Side-chain swaps in a minibinder against glucosamine-6-phosphate isomerase

The target is glucosamine-6-phosphate isomerase, taken as this sequence: MRLIILDDVSNVAEWSARYVLKKITDFKPGPDNYFVLGLPTGGTPLGMYKKLIEYHQQGKISFKYVKTFNMDEYVALPRDHPESYHYYMWHNFFSHIDIQPENVHILDGNAPDLHAECVQYEKDIKEAGGIHLFVGGIGPDGHIAFNEPGSSLASRTRLKTLAQETLEANARFFDNDIKKVPKEALTVGVGTVMDAQEVRICYGFVDSYK

The starting binder has 76 residues: MTTMDKFVEELKKLGFKEVDDKEHSQGFPPSKLRVFSIPESYTEPEKVNKLLKKIAKIAKRLYGNESVFVIIEIDN

Predicted structure:
Amino acid sequence: MRLIILDDVSNVAEWSARYVLKKITDFKPGPDNYFVLGLPTGGTPLGMYKKLIEYHQQGKISFKYVKTFNMDEYVALPRDHPESYHYYMWHNFFSHIDIQPENVHILDGNAPDLHAECVQYEKDIKEAGGIHLFVGGIGPDGHIAFNEPGSSLASRTRLKTLAQETLEANARFFDNDIKKVPKEALTVGVGTVMDAQEVRICYGFVDSYK
Amino acid sequence: MTTMDKFVEELKKLGFKEVDDKEHSQGFPPSKLRVFSIPESYTEPEKVNKLLKKIAKIAKRLYGNESVFVIIEIDN
């Protein structure tokens, strides 16, 4: 295990992008051997996505034989809503690279059976061969995705009621009205993340995280 | 002595060992990035959360409202 300290968000973005590039390139993805990548949302990974798009445009990396899994999604939020993680990932990353749409996996917060969606998500990860690299963000209080401090380390993908602090932090994206903030999300568990072959967690100590 | 140097000294007190690790430095100089081995006693996921809380407390004391970022690598 390694601990890496950086004091500049642009260096975090560059480091993370170089690391993802190295792991995918060394793996040599192909039609019989997909690289499986777990991906974050939020403000911090935008720089990493921008760098990965640049590498793709330069011909340094292909995502054709990559499968992706995101960590979470709001319940009952339209996919095309600007604050959905489906919209975030397509707008900021997937539409700019050569990943095949069928290889993108984002939890469906509008599924008719949310429990079955979570069970199927875990099955999809297993059928992909498990996650090779999970790049995750951590909130300033030590959260991984929507997993609050003290969440079970054996926890799996599930429906979760969001903490009041999360609703308050998100209100500004929903007309500054906390009642408009989605109160539930589907999220991978800590156990789901820790099952990955490699996990990289970026922790920021700035009060104004998004 | 820089704030980063003070942070490094606090991490060493917790049992972290600074290492010259070219794979994890990714071509960054020590002025921008520092790499440590984590004590094996902190390899369990529950202990990782406790570790992150300790690191956060030290970072808040040294950096206040300034930005500092920690990346944790976990191999399974």

All structures and binding outcomes here come from computation, and none has been measured.

What happens if the binder's second strand takes Phe69 to Tyr and Val70 to Ile? Phe69 lies against target Asp8, Val9, Val12 and Gly204, and Val70 against target Leu3, Ile5 and Phe205.

Result: The pair is predicted to be neutral, so the starting binder remains the working design. Tyr69 adds contact with target Leu6 and Asp7, while Ile70 keeps the same partners. The backbone hydrogen bonds persist, which suggests that these conservative swaps simply preserve the fit.

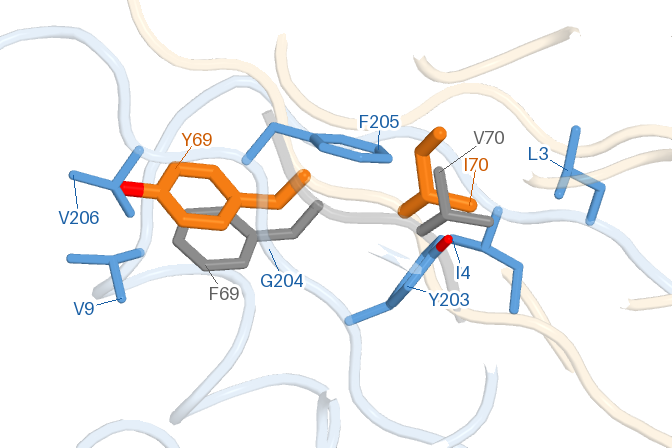
Phe69 to Tyr and Val70 to Ile near target Leu3, Val9 and Phe205, with old side chains gray, new ones orange and target residues blue. Dashes in these pictures mark polar contacts in a single prediction; the text goes by what most predictions agree on, which may be fewer bonds.

What about Phe69 to Trp, again with Val70 to Ile? This enlarges the binder ring beside target Val9 and Val12.

Result: Predicted affinity is about the same, and neither swap is kept. Trp69 reaches out to target Thr44, Gly139, Pro140 and Tyr203, so the site seems to have room for a larger ring without rewarding it.

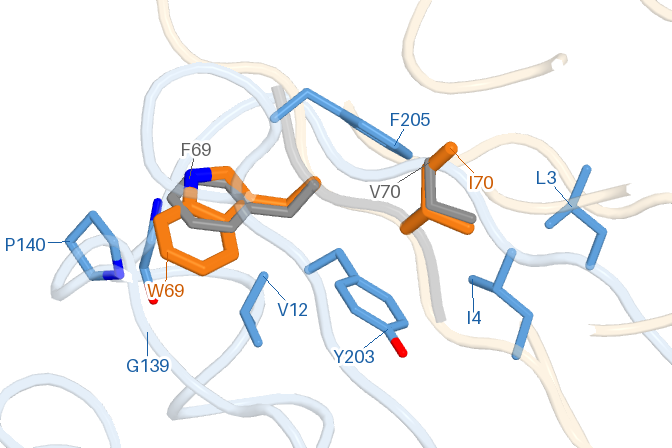
Phe69 to Trp and Val70 to Ile, with target Val9, Val12, Pro140 and Phe205.

How does the binder respond to Val35 to Met with Asn49 to Phe? Val35, on the first strand, touches target Ile4, while Asn49, on the second helix, has no lasting partner.

Result: The mutant scores level with the working design and is set aside. Met35 adds target Arg2, and Phe49 meets a hydrophobic patch of target Ile144, Leu153, Val190 and Met194. Losses elsewhere, such as binder Leu33 leaving target Trp15, may offset these gains.

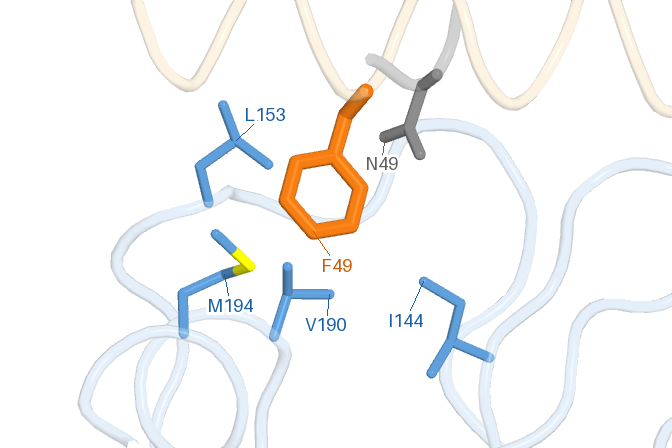
Asn49 to Phe, with target Ile144, Leu153, Val190 and Met194.

Does shortening binder Ile72 to Val matter? This second-strand residue touches target Leu3 and pairs its backbone with target Ile201.

Result: Predicted binding is essentially unchanged, and Ile72 stays. Valine touches target Tyr203 instead of Leu3 and retains the backbone bond, which may matter more than the exact size of the side chain.

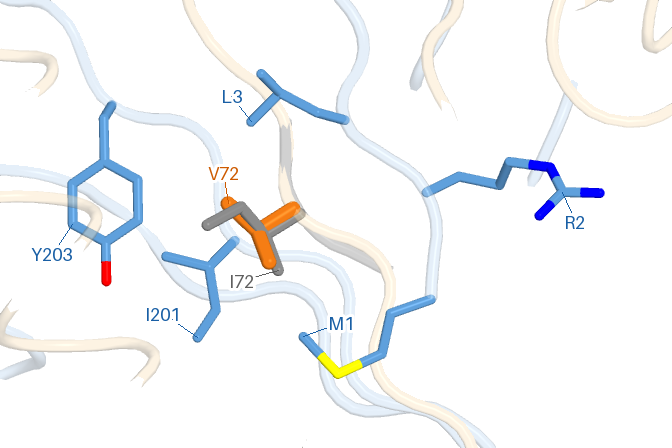
Ile72 to Val, with target Leu3, Ile201 and Tyr203.

What follows from Phe28 to Tyr together with Phe36 to Glu? Phe28, in a binder loop, rests against target Asn11, Glu14, Trp15 and Arg18. Phe36, on the first strand, covers target Leu3 and Ile5.

Result: This mutant is predicted to bind worse and is dropped. Tyr28 only grazes the target, and Glu36 keeps just its backbone bond to target Leu3. A charge beside hydrophobic side chains is a plausible cost, though the swaps are not tested separately.

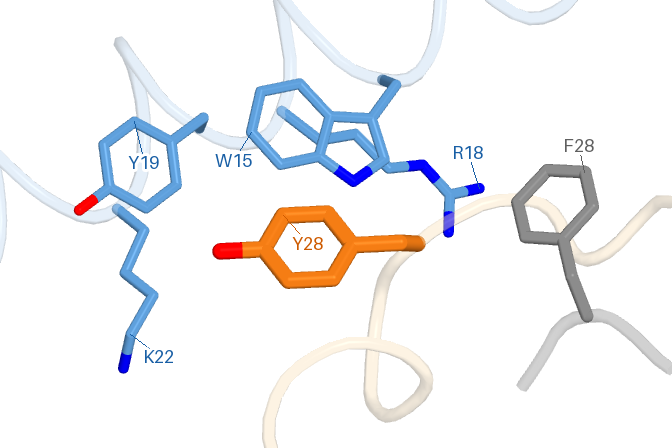
Phe28 to Tyr, with the old binder laid onto the new pose, beside target Trp15, Arg18, Tyr19 and Lys22.

And if the binder takes Phe36 to Leu with Gly64 to Lys? The ring over target Leu3 and Ile5 is again replaced, while Gly64 sits in a loop without a steady target partner.

Result: Predicted affinity is higher, and both swaps enter the working design. Leu36 holds on to target Ile5 and the backbone bond to Leu3, whereas Lys64 finds no regular partner. Leucine probably suits this nonpolar surface better than glutamate does, but an indirect contribution from Lys64 remains possible.

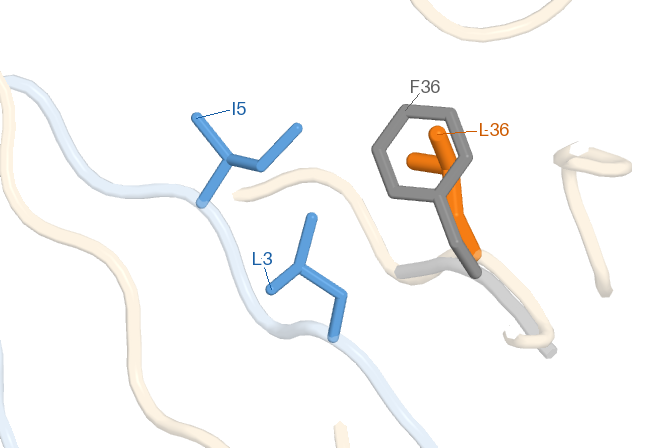
Phe36 to Leu, with target Leu3 and Ile5.

What should we expect of Arg34 to Lys plus Phe69 to Ile? Arg34, on the binder's first strand, bonds to target Ile5 through its backbone. Phe69 now touches target Asp7, Asp8, Val9, Val12, Cys202 and Gly204.

Result: The predicted effect is negative, and the pair is discarded. Both backbone bonds survive, but the Ile69 side chain reaches only target Val9 and Val12. Losing the ring's broad surface is the likelier cause.

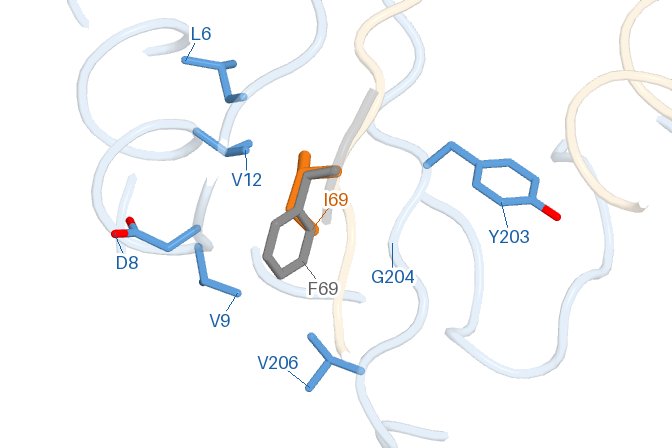
Phe69 to Ile, with target Asp8, Val9, Val12 and Gly204.

Where do Glu66 to Arg and Val68 to Ala lead? Glu66, in a binder loop, skims target Phe205, Val206 and Asp207, and Val68, on the second strand, leans on target Phe205.

Result: The combination is predicted to be neutral and is not adopted. Arg66 just brushes target Val206. Ala68 loses its side-chain contact with target Phe205 but keeps their backbone bond, perhaps the main contribution of this position.

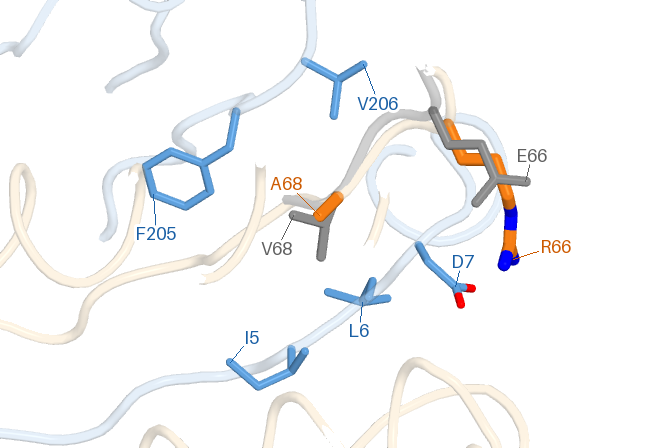
Val68 to Ala and Glu66 to Arg, with target Asp7, Phe205 and Val206.

What does Ser37 to Asp do alone? The serine, on the binder's first strand, makes only glancing contact with target Met1 and Arg2.

Result: The swap is predicted to be beneficial and joins the working design. Asp37 forms a salt bridge with target Arg2, which also gains a hydrogen bond from binder His24. Placing a carboxylate beside the positive arginine is the likely explanation.

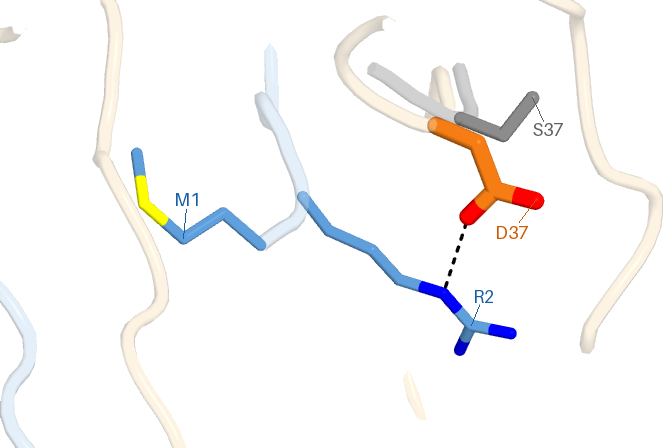
Ser37 to Asp, with target Met1 and Arg2.

How do Phe16 to Tyr and Phe69 to Ile fare together? Phe16, in a binder loop, touches target Leu3, and Phe69 spans target Asp8, Val9, Val12, Cys202 and Gly204.

Result: The mutant scores below the working design, which stands. Tyr16 has no stable contact, and the Ile69 side chain again meets only the target's Val9 and Val12. Either loss could be responsible.

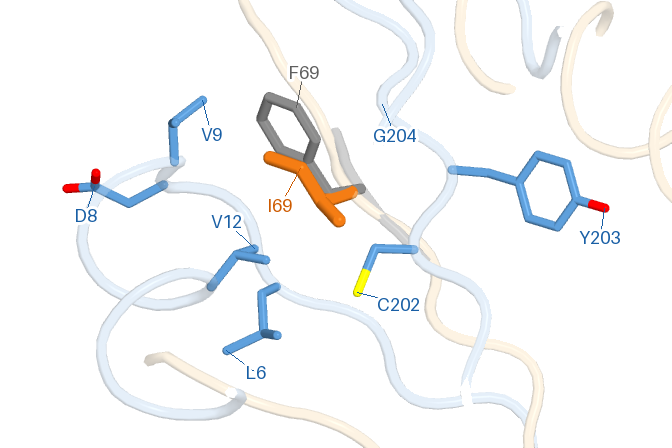
Phe69 to Ile, with target Val9, Val12, Cys202 and Gly204.

What if Phe16 to Tyr comes with Ile71 to Leu instead? Ile71, on the binder's second strand, sits among target Leu6, Trp15, Arg200 and Cys202.

Result: Predicted affinity is lower, so neither swap is retained. Leu71 trades target Leu6 for Ile4, and Tyr16 again loses target Leu3. The repetition suggests that a hydroxyl is poorly suited to that nonpolar contact, although Tyr16 is never tried alone.

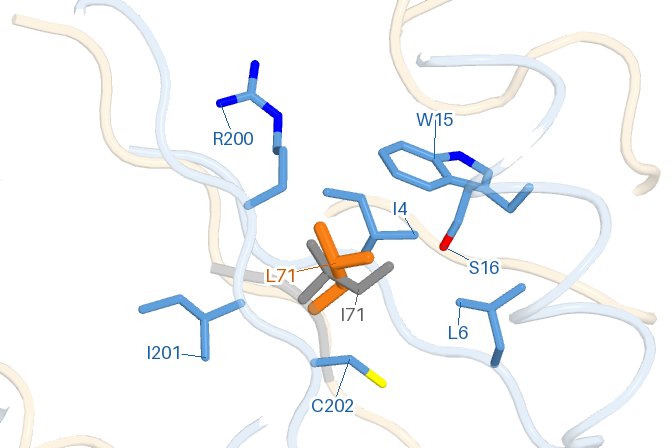
Ile71 to Leu, with target Ile4, Leu6, Trp15 and Cys202.

What comes of Leu52 to His in the binder's second helix? The leucine is at present in light contact with target Phe146, Tyr203 and Phe205.

Result: The mutant is predicted to bind about as well, and Leu52 remains. His52 settles against target Tyr203 and Phe205, but the closer fit may be balanced by the cost of partly burying a polar ring.

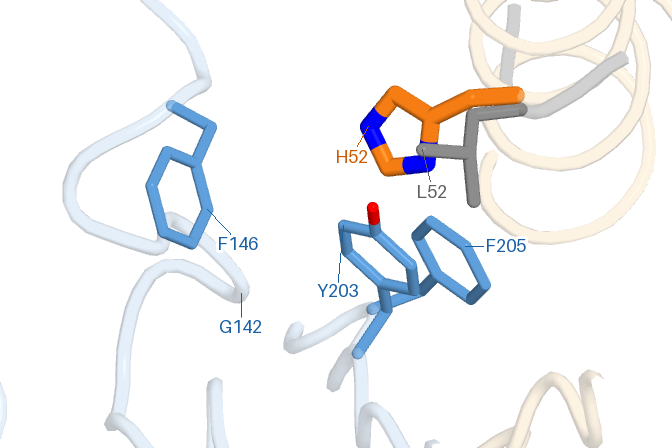
Leu52 to His, with target Phe146, Tyr203 and Phe205.

What of Phe28 to Tyr with Glu73 to Ala? Binder Phe28 still lies along target Asn11, Glu14, Trp15 and Arg18. Glu73, on the second strand, touches target Arg2 and Ile4 and forms a salt bridge with target Arg200.

Result: The mutant is predicted to bind better and becomes the working design. Tyr28 touches only target Asn11, and Ala73 gives up the salt bridge while keeping its backbone bond to target Arg2. These local losses do not explain the gain. A new salt bridge from binder Glu23 to target Lys23 may help, but neither swap can be credited alone.

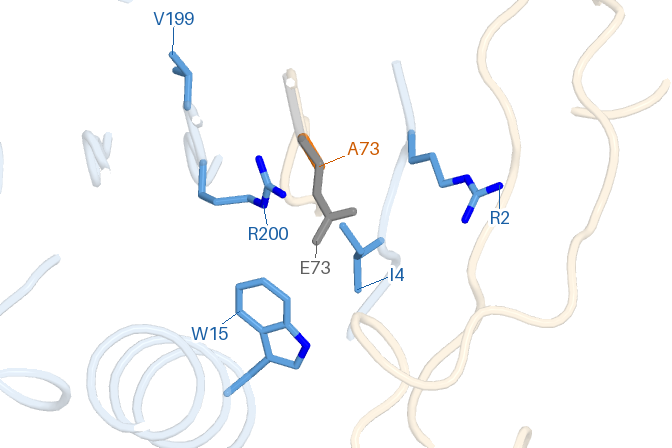
Glu73 to Ala, with target Arg2, Ile4 and Arg200.

How does Phe69 to Trp behave by itself in this binder? The phenylalanine still meets target Asp8, Val9, Val12, Cys202 and Gly204.

Result: The predicted effect is neutral, and Phe69 is kept. Trp69 gains target Gly139 and loses Cys202, consistent with a site that accepts different aromatic rings about equally.

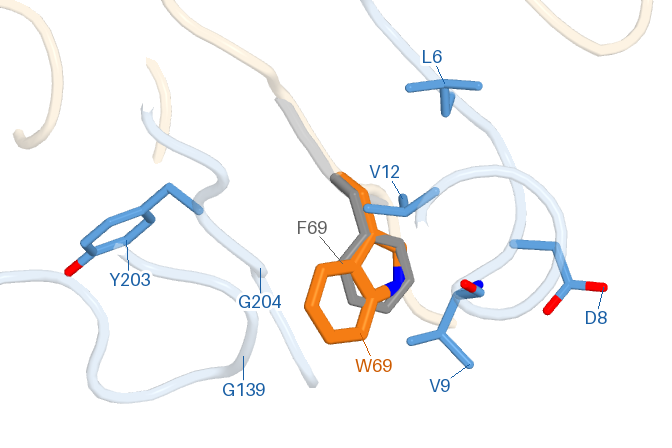
Phe69 to Trp, with target Val9, Val12, Gly139 and Gly204.

What does Val8 to Trp bring to the binder's first helix? The valine only just reaches target Ile5.

Result: The swap is predicted to be deleterious and is left out. Trp8 makes no lasting target contact, and binder Arg34 loses its packing against target Ile5. The bulky ring may disturb the binder's own arrangement, though the contacts do not establish this.

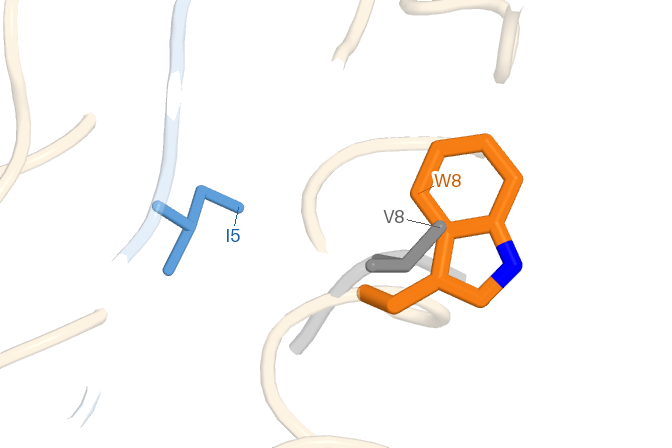
Val8 to Trp, with target Ile5.

The best design overall carries Phe28 to Tyr, Phe36 to Leu, Ser37 to Asp, Gly64 to Lys and Glu73 to Ala. It is predicted to bind far better than the start, with a confidently modelled interface. Its sequence is: MTTMDKFVEELKKLGFKEVDDKEHSQGYPPSKLRVLDIPESYTEPEKVNKLLKKIAKIAKRLYKNESVFVIIAIDN

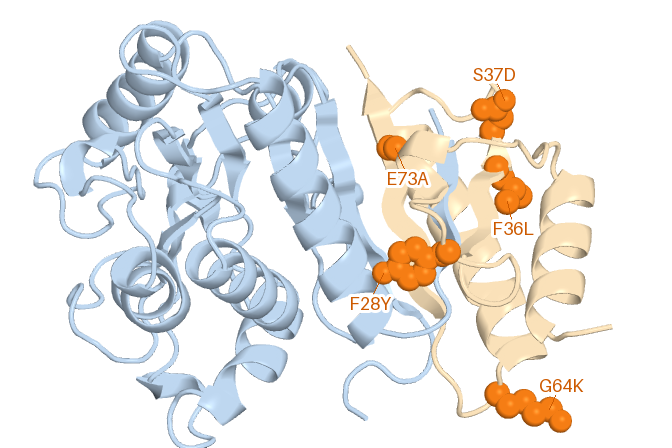
The whole final complex, with the target pale blue, the binder pale orange and the side chains that differ from the start as orange spheres.

What, then, does this target want? The predictions favor binder strands that pair their backbones with target Met1 through Asp7 and Gln197 through Phe205, with hydrophobic side chains covering target Leu3, Ile5 and Phe205. On the binder, they favor aspartate at 37 facing target Arg2, the only gain traced to a single swap. With less certainty, they favor an aromatic ring at 69, phenylalanine at 16, leucine at 36 (tested with Lys64) and alanine at 73 (tested with Tyr28).

They argue against tryptophan at binder position 8 and, from paired swaps only, against glutamate at 36, isoleucine at 69 and tyrosine at 16. Extra contact at binder positions 49, 52 or 69 brings no predicted gain in these mutants, so touching more of the target is not enough by itself.